User: A lysine juts from a beta strand of my target, thiamine diphosphokinase from Bacillota. How does this minibinder sit around it?

Target: MNKSTGFNNQNKILIITGGCICEEFLKSLVLNEQYTIIIVADKGLLAAYNLGLEVDFILGDFDSVPANLLSEYKNSASKILRFPSKKDKTDTEIALELALEQKPGIIDLIGATGSRMDHTMANIHLLMPALEQRVNAKILDPNNKIYLKNQSFTIKKDEQYGDYISLLPFSSKIEELTLRGFKYPLDGITLRAGSSLAISNEIMDEVAYVEFKEGILVVFETRD

Starting binder: MSGYEFEKFAADGSSSVVDLSDFPTEIIAKFLAEFHRFDNENGDDATLEEFDEFYRKFEERYGR

Folding the sequences together gives this model.
């Protein structure tokens, strides 16, 4: 792939935004994944504080964050950007722009899911700039790993996040979709928006293949 | 008068504040990334004078 010239570098970035956060999941993630940069947006600061995390960037208007909470970070190495609540971009979008400027290999985004599906869908759309820059960015919560793909890829069974794989068109259609190594294989079909054909599949082989000629897939690796 | 503000703290609790409101958010993201790298190269302890000089150079490059 790359000749170790530095673009596929060691920067692994965690973004903690203001949606639903399971603190035990966040704690486990930080202990296991060795993030080099942690960016916190909005109410995500509360979860970071409760776990005693060192944070590189804090972003937000802070209207919903207790003033004493923010003061705990003022004498740390954290960099604080304040902005108005009314603006053209969400806190999460600004955090992703900052992360991408670091030229990372990986971006993990938590606090991007919750009860409001409109927020979740918007956050999934925000993964597009990372895809366009060939950065491995994904949304994580205890039940979901969500990412975009615009090229064929594989999933190793022993590395899958959960029990199910669901594929949906993120573009209007996916051309010549072939699924190999799955419980429910497909052979060169066109997957169109509005189809549930590729939902709740399961990996059967050691390696599962997702092959397609054109389009953008949203991929869900899920568990109950 | 609300806008995008960045604040750099010194160890004694003093600080410098810069108003980034005239920049597009893409440029603000570059500012944050560039200052992060600059500060890391100074052991995460850039002085307020070093920060002010960093900002002056940044503004010359992007401020129009």
């Amino acid at each position: 792939m790359n000749k170790s010239t530095g673009f596929n570098n060691q920067n692994k970035i965690l973004i903690i935004t203001g949606g639903c956060i399971c603190e035990e999941f966040l704690k486990s993630l930080v202990l296991n994944e060795q993030y080099t940069i942690i960016i916190v947006a909005d109410k995500g600061l509360l979860a970071a504080y409760n776990l005693g995390l060192e944070v590189d960037f804090i972003l937000g208007d802070f209207d919903s964050v207790p003033a004493n909470l923010l003061s705990e970070y003022k004498n740390s190495a954290s960099k604080i950007l304040r902005f108005p609540s009314k603006k053209d971009k969400t806190d999460t979008e600004i955090a992703l722009e900052l992360a991408l400027e670091q030229k990372p290999g990986i971006i993990d985004l938590i606090g991007a899911t919750g009860s409001r599906m409109d927020h979740t869908m918007a956050n999934i759309h925000l993964l597009m700039p990372a895809l366009e820059q060939r950065v491995n960015a994904k949304i994580l919560d205890p039940n979901n790993k969500i990412y975009l793909k615009n090229q064929s890829f594989t999933i190793k069974k022993d590395e899958q996040y959960g029990d199910y794989i669901s594929l949906l068109p993120f573009s209007s259609k996916i051309e010549e979709l072939t699924l190999r190594g799955f419980k429910y294989p497909l052979d060169g079909i066109t997957l169109r928006a509005g189809s549930s054909l590729a939902i709740s599949n399961e990996i059967m082989d050691e390696v599962a293949y997702v092959e397609f000629k054109e389009g953008i897939l949203v991929v869900f690796e899920t568990r109950d | 008068m609300s806008g995008y503000e960045f604040e750099k703290f010194a160890a004694d609790g003093s600080s410098s504040v810069v108003d980034l409101s005239d920049f597009p958010t893409e440029i603000i993201a570059k500012f944050l990334a560039e200052f992060h790298r600059f500060d890391n190269e100074n052991g995460d302890d850039a002085t307020l004078e070093e920060f002010d000089e960093f900002y002056r150079k940044f503004e010359e490059r992007y401020g129009r």

Model: That is the target's Lys79, which meets the binder's Phe6 and Phe35 and forms a salt bridge with its Asp39. The binder's first strand pairs with the target's backbone at Arg82, while its first helix covers the target's Leu81, Leu98 and Glu101. All structures and binding effects here come from computation, not measurement.

User: Classify the predicted effect of the binder mutations Glu7→Ile/Phe9→Arg on affinity: enhancing, neutral or detrimental?

Model: Enhancing, so both are carried forward. In the first strand, Glu7 only grazes the target's Ile80, whereas Ile7 rests against it and pairs with its backbone. Arg9 keeps Phe9's contact with the target's Lys74 and adds hydrogen bonds to the backbones of Tyr73 and Ser78. Longer strand pairing may explain the gain, though neither mutation is tested alone.

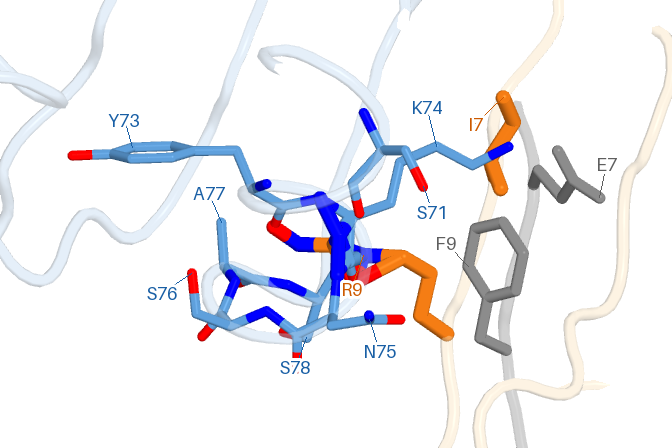
Phe9→Arg and Glu7→Ile near the target's Tyr73, Lys74 and Ser78, with old side chains gray, new ones orange and target residues blue. Only one of the repeated predictions is pictured each time, with dashes for its possible hydrogen bonds; the text counts only contacts that most of the models share.

User: Is Lys8→Asn/Ala33→Leu, added to the best design so far, expected to be affinity-enhancing, affinity-reducing or neutral?

Model: Strongly affinity-reducing. Leu33 in the helix reaches the target's Gln102 as well as Glu101, but position 8 loses its faint touch on the target's Ser78, and Arg9 stops pairing with that residue. A loosened strand may outweigh the added contact.

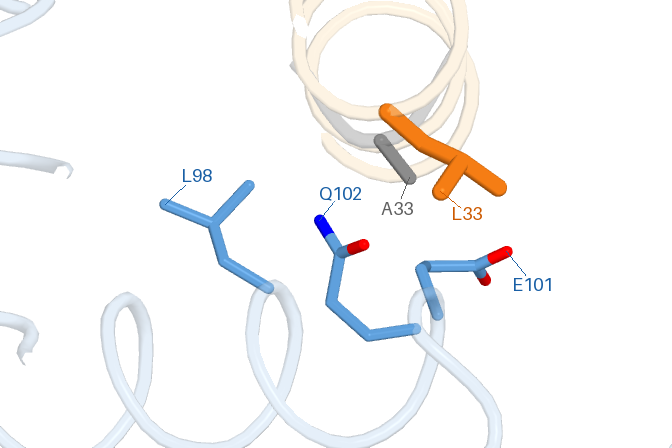
Ala33→Leu beside the target's Leu98, Glu101 and Gln102.

User: Does Asp45→Gln improve predicted recognition of the target?

Model: No, recognition is essentially unaffected, and Asp45 stays. Neither side chain at this loop position keeps in contact with the target, so its charge probably matters little.

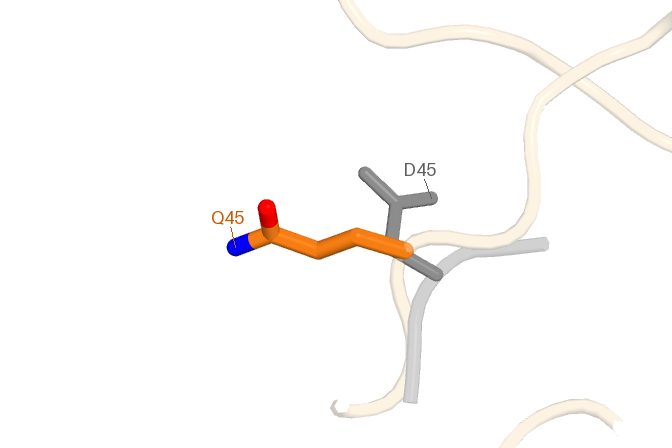
Asp45→Gln, with no target residue close enough to draw.

User: How would you classify the computed effect of Glu5→Tyr/Ala33→Gln on affinity?

Model: Highly detrimental, and the binder can no longer be placed reliably. Tyrosine cannot reproduce Glu5's salt bridge to the target's Arg82, and glutamine may crowd the spot where Ala33 meets the target's Glu101. Either could be responsible.

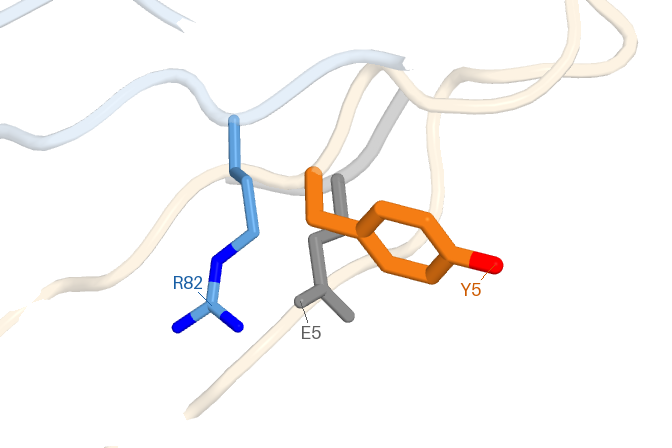
Glu5→Tyr beside the target's Arg82, with the variant laid onto the earlier pose.

User: Is the Ala29→Leu variant modelled as affinity-enhancing, affinity-reducing or neutral?

Model: Affinity-enhancing, and it becomes the best design so far. Alanine at this helix position touches only the target's Glu97, while leucine also reaches Leu98. The longer side chain probably buries more of the hydrophobic surface between the two helices.

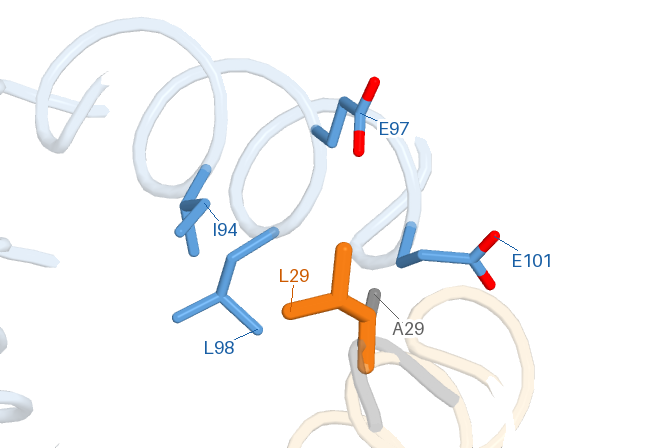
Ala29→Leu among the target's Ile94, Glu97, Leu98 and Glu101.

User: Is Leu29→Glu predicted to improve recognition?

Model: No, recognition worsens sharply. The binder adopts a different pose, with position 29 leaving the target's Glu97 and Leu98 for Asn68 and a hydrogen bond to Ser71. A carboxylate is presumably unwelcome between an acid and a leucine.

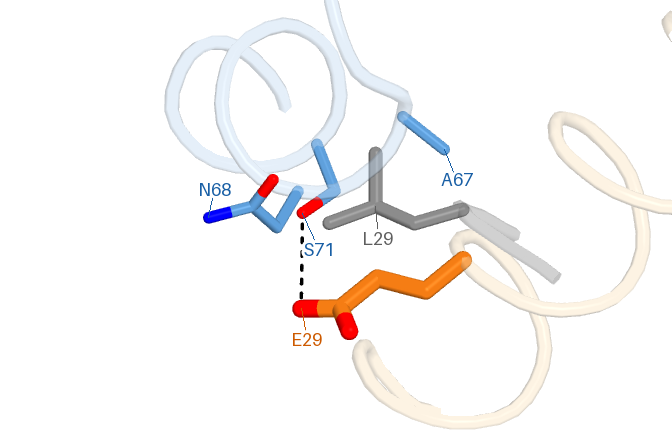
Leu29→Glu near the target's Ala67, Asn68 and Ser71, with the old binder laid onto the new pose.

User: Classify the expected effect of Asp39→Leu on affinity.

Model: Severely detrimental, with no dependable binding arrangement. Asp39 lies against the target's Lys79 and complements its positive charge. Leucine is similar in shape but uncharged, which suggests that the salt bridge helps anchor the helix.

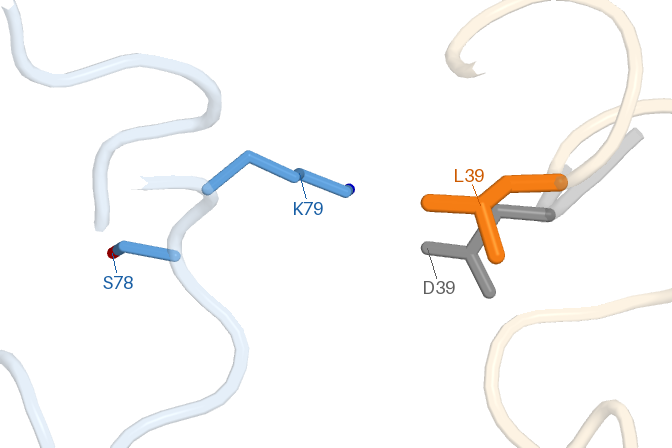
Asp39→Leu beside the target's Ser78 and Lys79.

User: Where does the Tyr4→Phe/Leu29→Phe variant fall in predicted affinity?

Model: It is markedly affinity-reducing. Phe4, in the opening loop, keeps the target's Leu81 and Phe83 but loses Ile94. Phe29 adds the target's Ile94 and Glu101, yet the binder's Ile28 and Ala33 lose their contacts with Leu81 and Glu101, respectively. The ring may wedge the helix away, although the missing tyrosine hydroxyl could also matter.

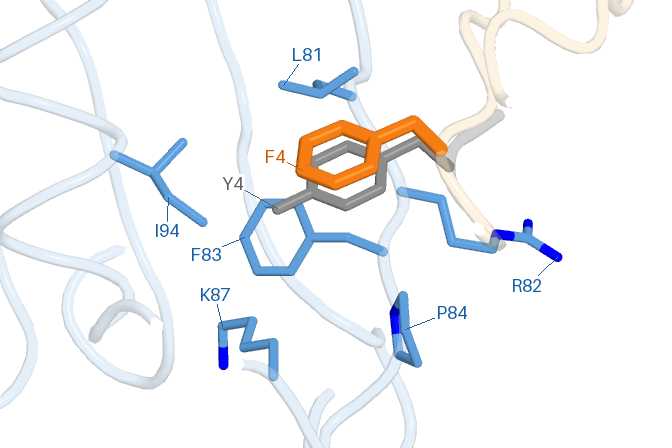
Tyr4→Phe near the target's Leu81, Phe83 and Ile94.

User: Does Arg9→Trp/Lys30→His confer better recognition in the model?

Model: No, recognition is far worse, and the pose shifts. Trp9 leans on the target's Lys74 without arginine's hydrogen bonds to the backbones of Leu70, Tyr73 and Ser78. His30 trades a salt bridge to the target's Glu101 for a hydrogen bond. Ring bulk and lost charge could both contribute.

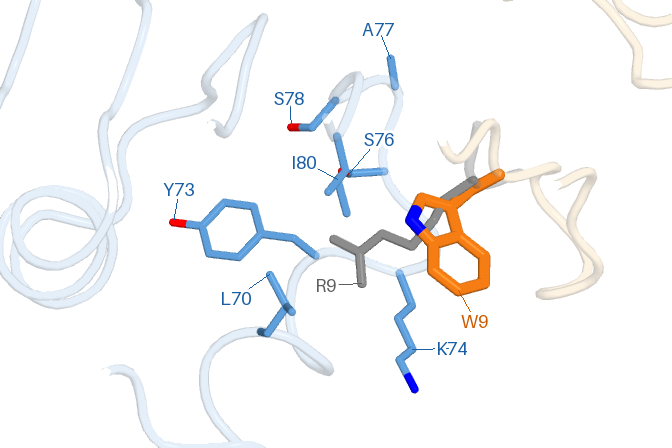
Arg9→Trp near the target's Leu70, Tyr73, Lys74 and Ser78.

User: Is Gly3→Tyr/Asp39→Tyr enhancing, neutral or detrimental for computed affinity?

Model: Very detrimental, leaving the binder's placement uncertain. Gly3 only skims the target's Arg82, Phe83 and Pro84, where a ring may not fit. Replacing Asp39 again removes the charge partner of the target's Lys79, which might be enough by itself.

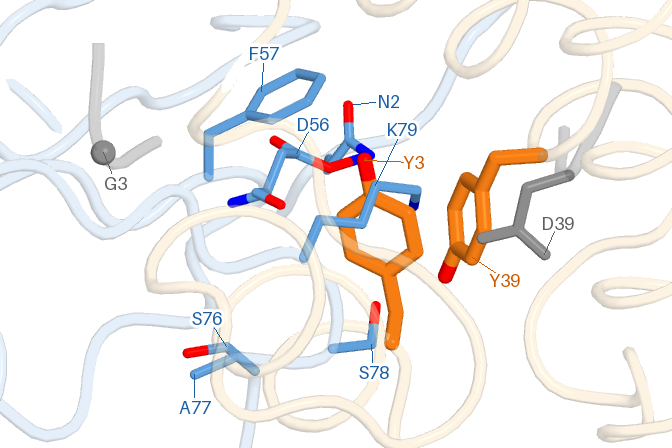
Gly3→Tyr and Asp39→Tyr laid onto the earlier pose, with target residues including Asp56, Phe57 and Lys79.

User: Classify the Arg9→Asn variant by its expected affinity.

Model: About neutral, so Arg9 stays. Asn9 touches the target's Lys74 but gives up arginine's hydrogen bonds to the target backbone and its contact with Ile80. Those interactions therefore seem dispensable, and their loss alone is unlikely to explain the tryptophan trial.

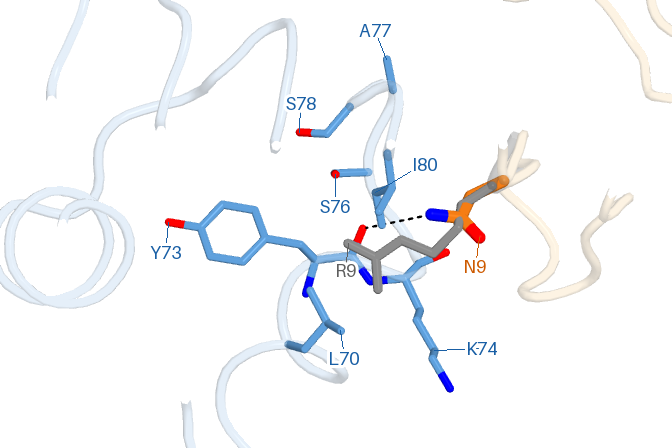
Arg9→Asn near the target's Lys74, Ser78 and Ile80.

User: Should Thr25→Met improve recognition?

Model: No, predicted recognition hardly changes, and the mutation is dropped. Threonine brushes the target's Lys89 from the start of the helix, and flexible methionine makes only glancing contact with Lys89 and Glu97.

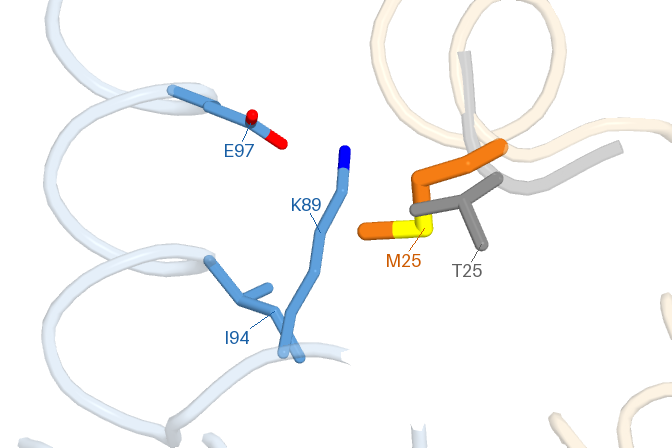
Thr25→Met near the target's Lys89, Ile94 and Glu97.

User: What is the modelled effect of Thr25→Leu/Lys30→Arg on affinity?

Model: Enhancing, and both join the best design so far. Leu25 settles against the target's Lys89, whose long carbon chain can accommodate a nonpolar neighbour, while Arg30 preserves the salt bridge to the target's Glu101. Closer packing is a plausible cause, but this trial cannot apportion the credit.

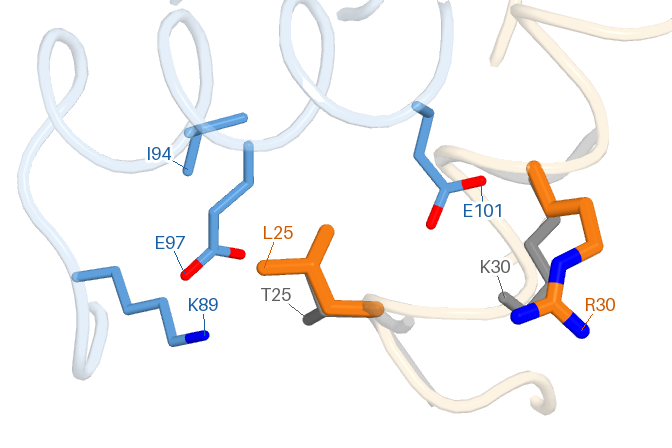
Thr25→Leu and Lys30→Arg with the target's Lys89, Ile94, Glu97 and Glu101.

User: Is Phe6→His/Arg9→Phe predicted to be affinity-enhancing, affinity-reducing or neutral?

Model: Affinity-reducing, by a wide margin. His6 swaps packing against the target's Ile80 for a hydrogen bond to its backbone. Phe9 lies against the target's Leu70, Lys74 and Ile80 without arginine's hydrogen bonds. Some contacts appear elsewhere, but Leu25 and Leu32 part from the target's Lys89 and Leu98, so the strand changes may unsettle the helix.

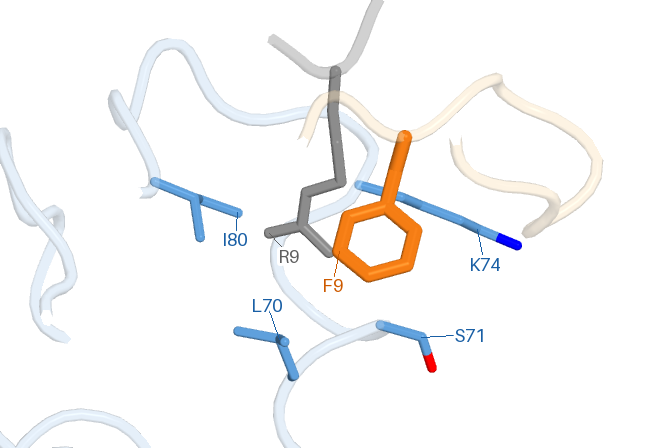
Arg9→Phe near the target's Leu70, Lys74 and Ile80, with the old binder laid onto the new pose.

User: Does Ser15→Ile improve computed recognition?

Model: No, recognition deteriorates greatly, and no trustworthy pose emerges. Ser15, in the second strand, has no lasting target contact, so the contacts do not explain this. The binder's own fold might be disturbed.

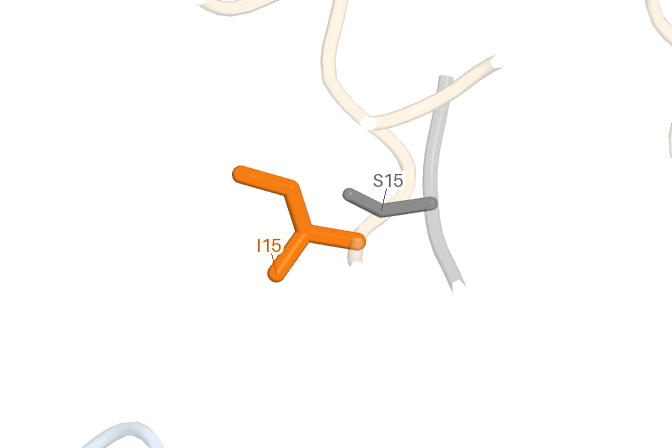
Ser15→Ile laid onto the earlier pose, with no target residue near enough to draw.

User: Classify the predicted effect of Ser16→Ile on affinity.

Model: Enhancing, and it is kept. Neither residue engages the target, but the first strand's contacts rearrange: Ile7 gains the target's Lys74, and Lys8 gains Ala77 and Lys79. Meanwhile, Phe6 and Arg9 release the target's Ile80, and Arg9 loses its hydrogen bond to Leu70. Isoleucine favors beta strands, so it may act indirectly by steadying the binder's sheet.

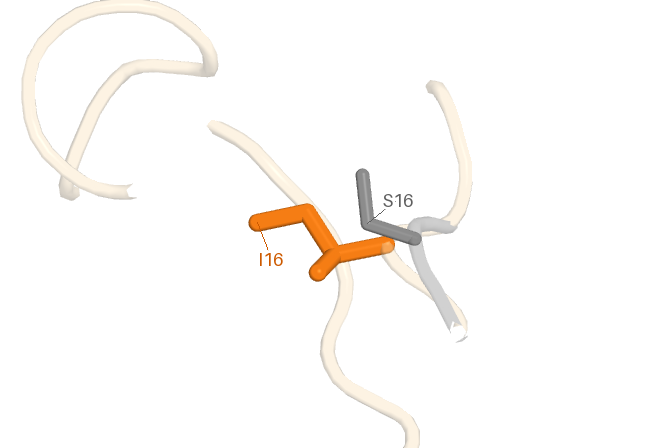
Ser16→Ile, with no target residue within drawing distance.

User: How does the Tyr4→Pro/Asp45→Gln variant rate in expected affinity?

Model: It is strongly affinity-reducing, with the binder's position unresolved. Since Asp45→Gln alone is neutral in an earlier design, proline is the likelier cause. It removes the aromatic ring resting on the target's Leu81 and Phe83, and constrains the backbone just before the pairing strand.

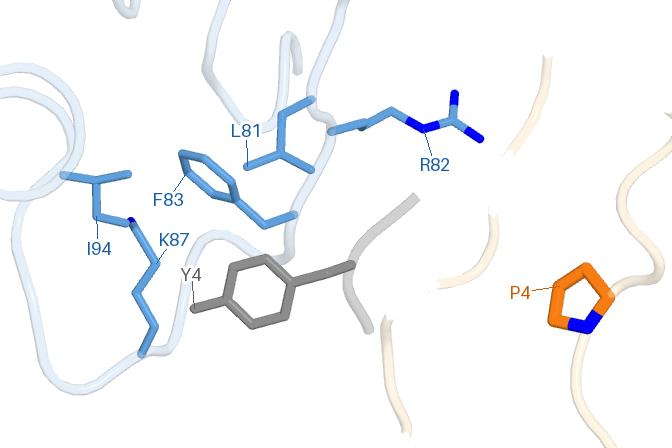
Tyr4→Pro laid onto the earlier pose, near the target's Leu81, Arg82 and Phe83.

User: Which design is best overall?

Model: The one carrying Glu7→Ile/Phe9→Arg/Ser16→Ile/Thr25→Leu/Ala29→Leu/Lys30→Arg. It is predicted to bind far better than the starting design, and its interface is modelled with confidence.

Its sequence is: MSGYEFIKRAADGSSIVVDLSDFPLEIILRFLAEFHRFDNENGDDATLEEFDEFYRKFEERYGR

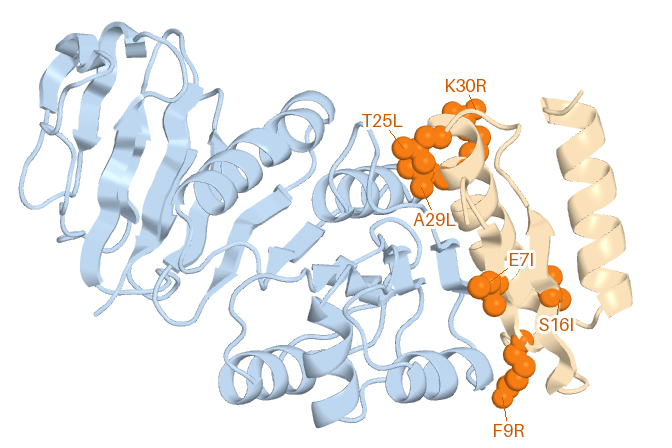
The whole final complex, with the target pale blue, the binder pale orange and side chains that differ from the start as orange spheres.

User: What does this target want from a binder?

Model: The predictions favor a strand that pairs with the target's Ile80 and Arg82, using the binder's Ile7 and Glu5, with Tyr4 covering the target's Leu81 and Phe83. Alongside it, they favor a helix presenting aliphatic side chains at 25, 28, 29 and 32 to the target's Leu81, Ile94 and Leu98, with the clearest evidence for Leu29. Complementary charges flank that patch: Asp39 for the target's Lys79, and a basic residue at 30 for its Glu101. Binder position 9 accepts arginine or asparagine. Away from the interface, isoleucine is favored at 16 but disfavored at 15.

The predictions also argue against an acid at 29 or losing the acid at 39. Proline at 4, rings at 9 or 29, and larger residues at 33 look risky too, though that evidence comes only from paired mutations.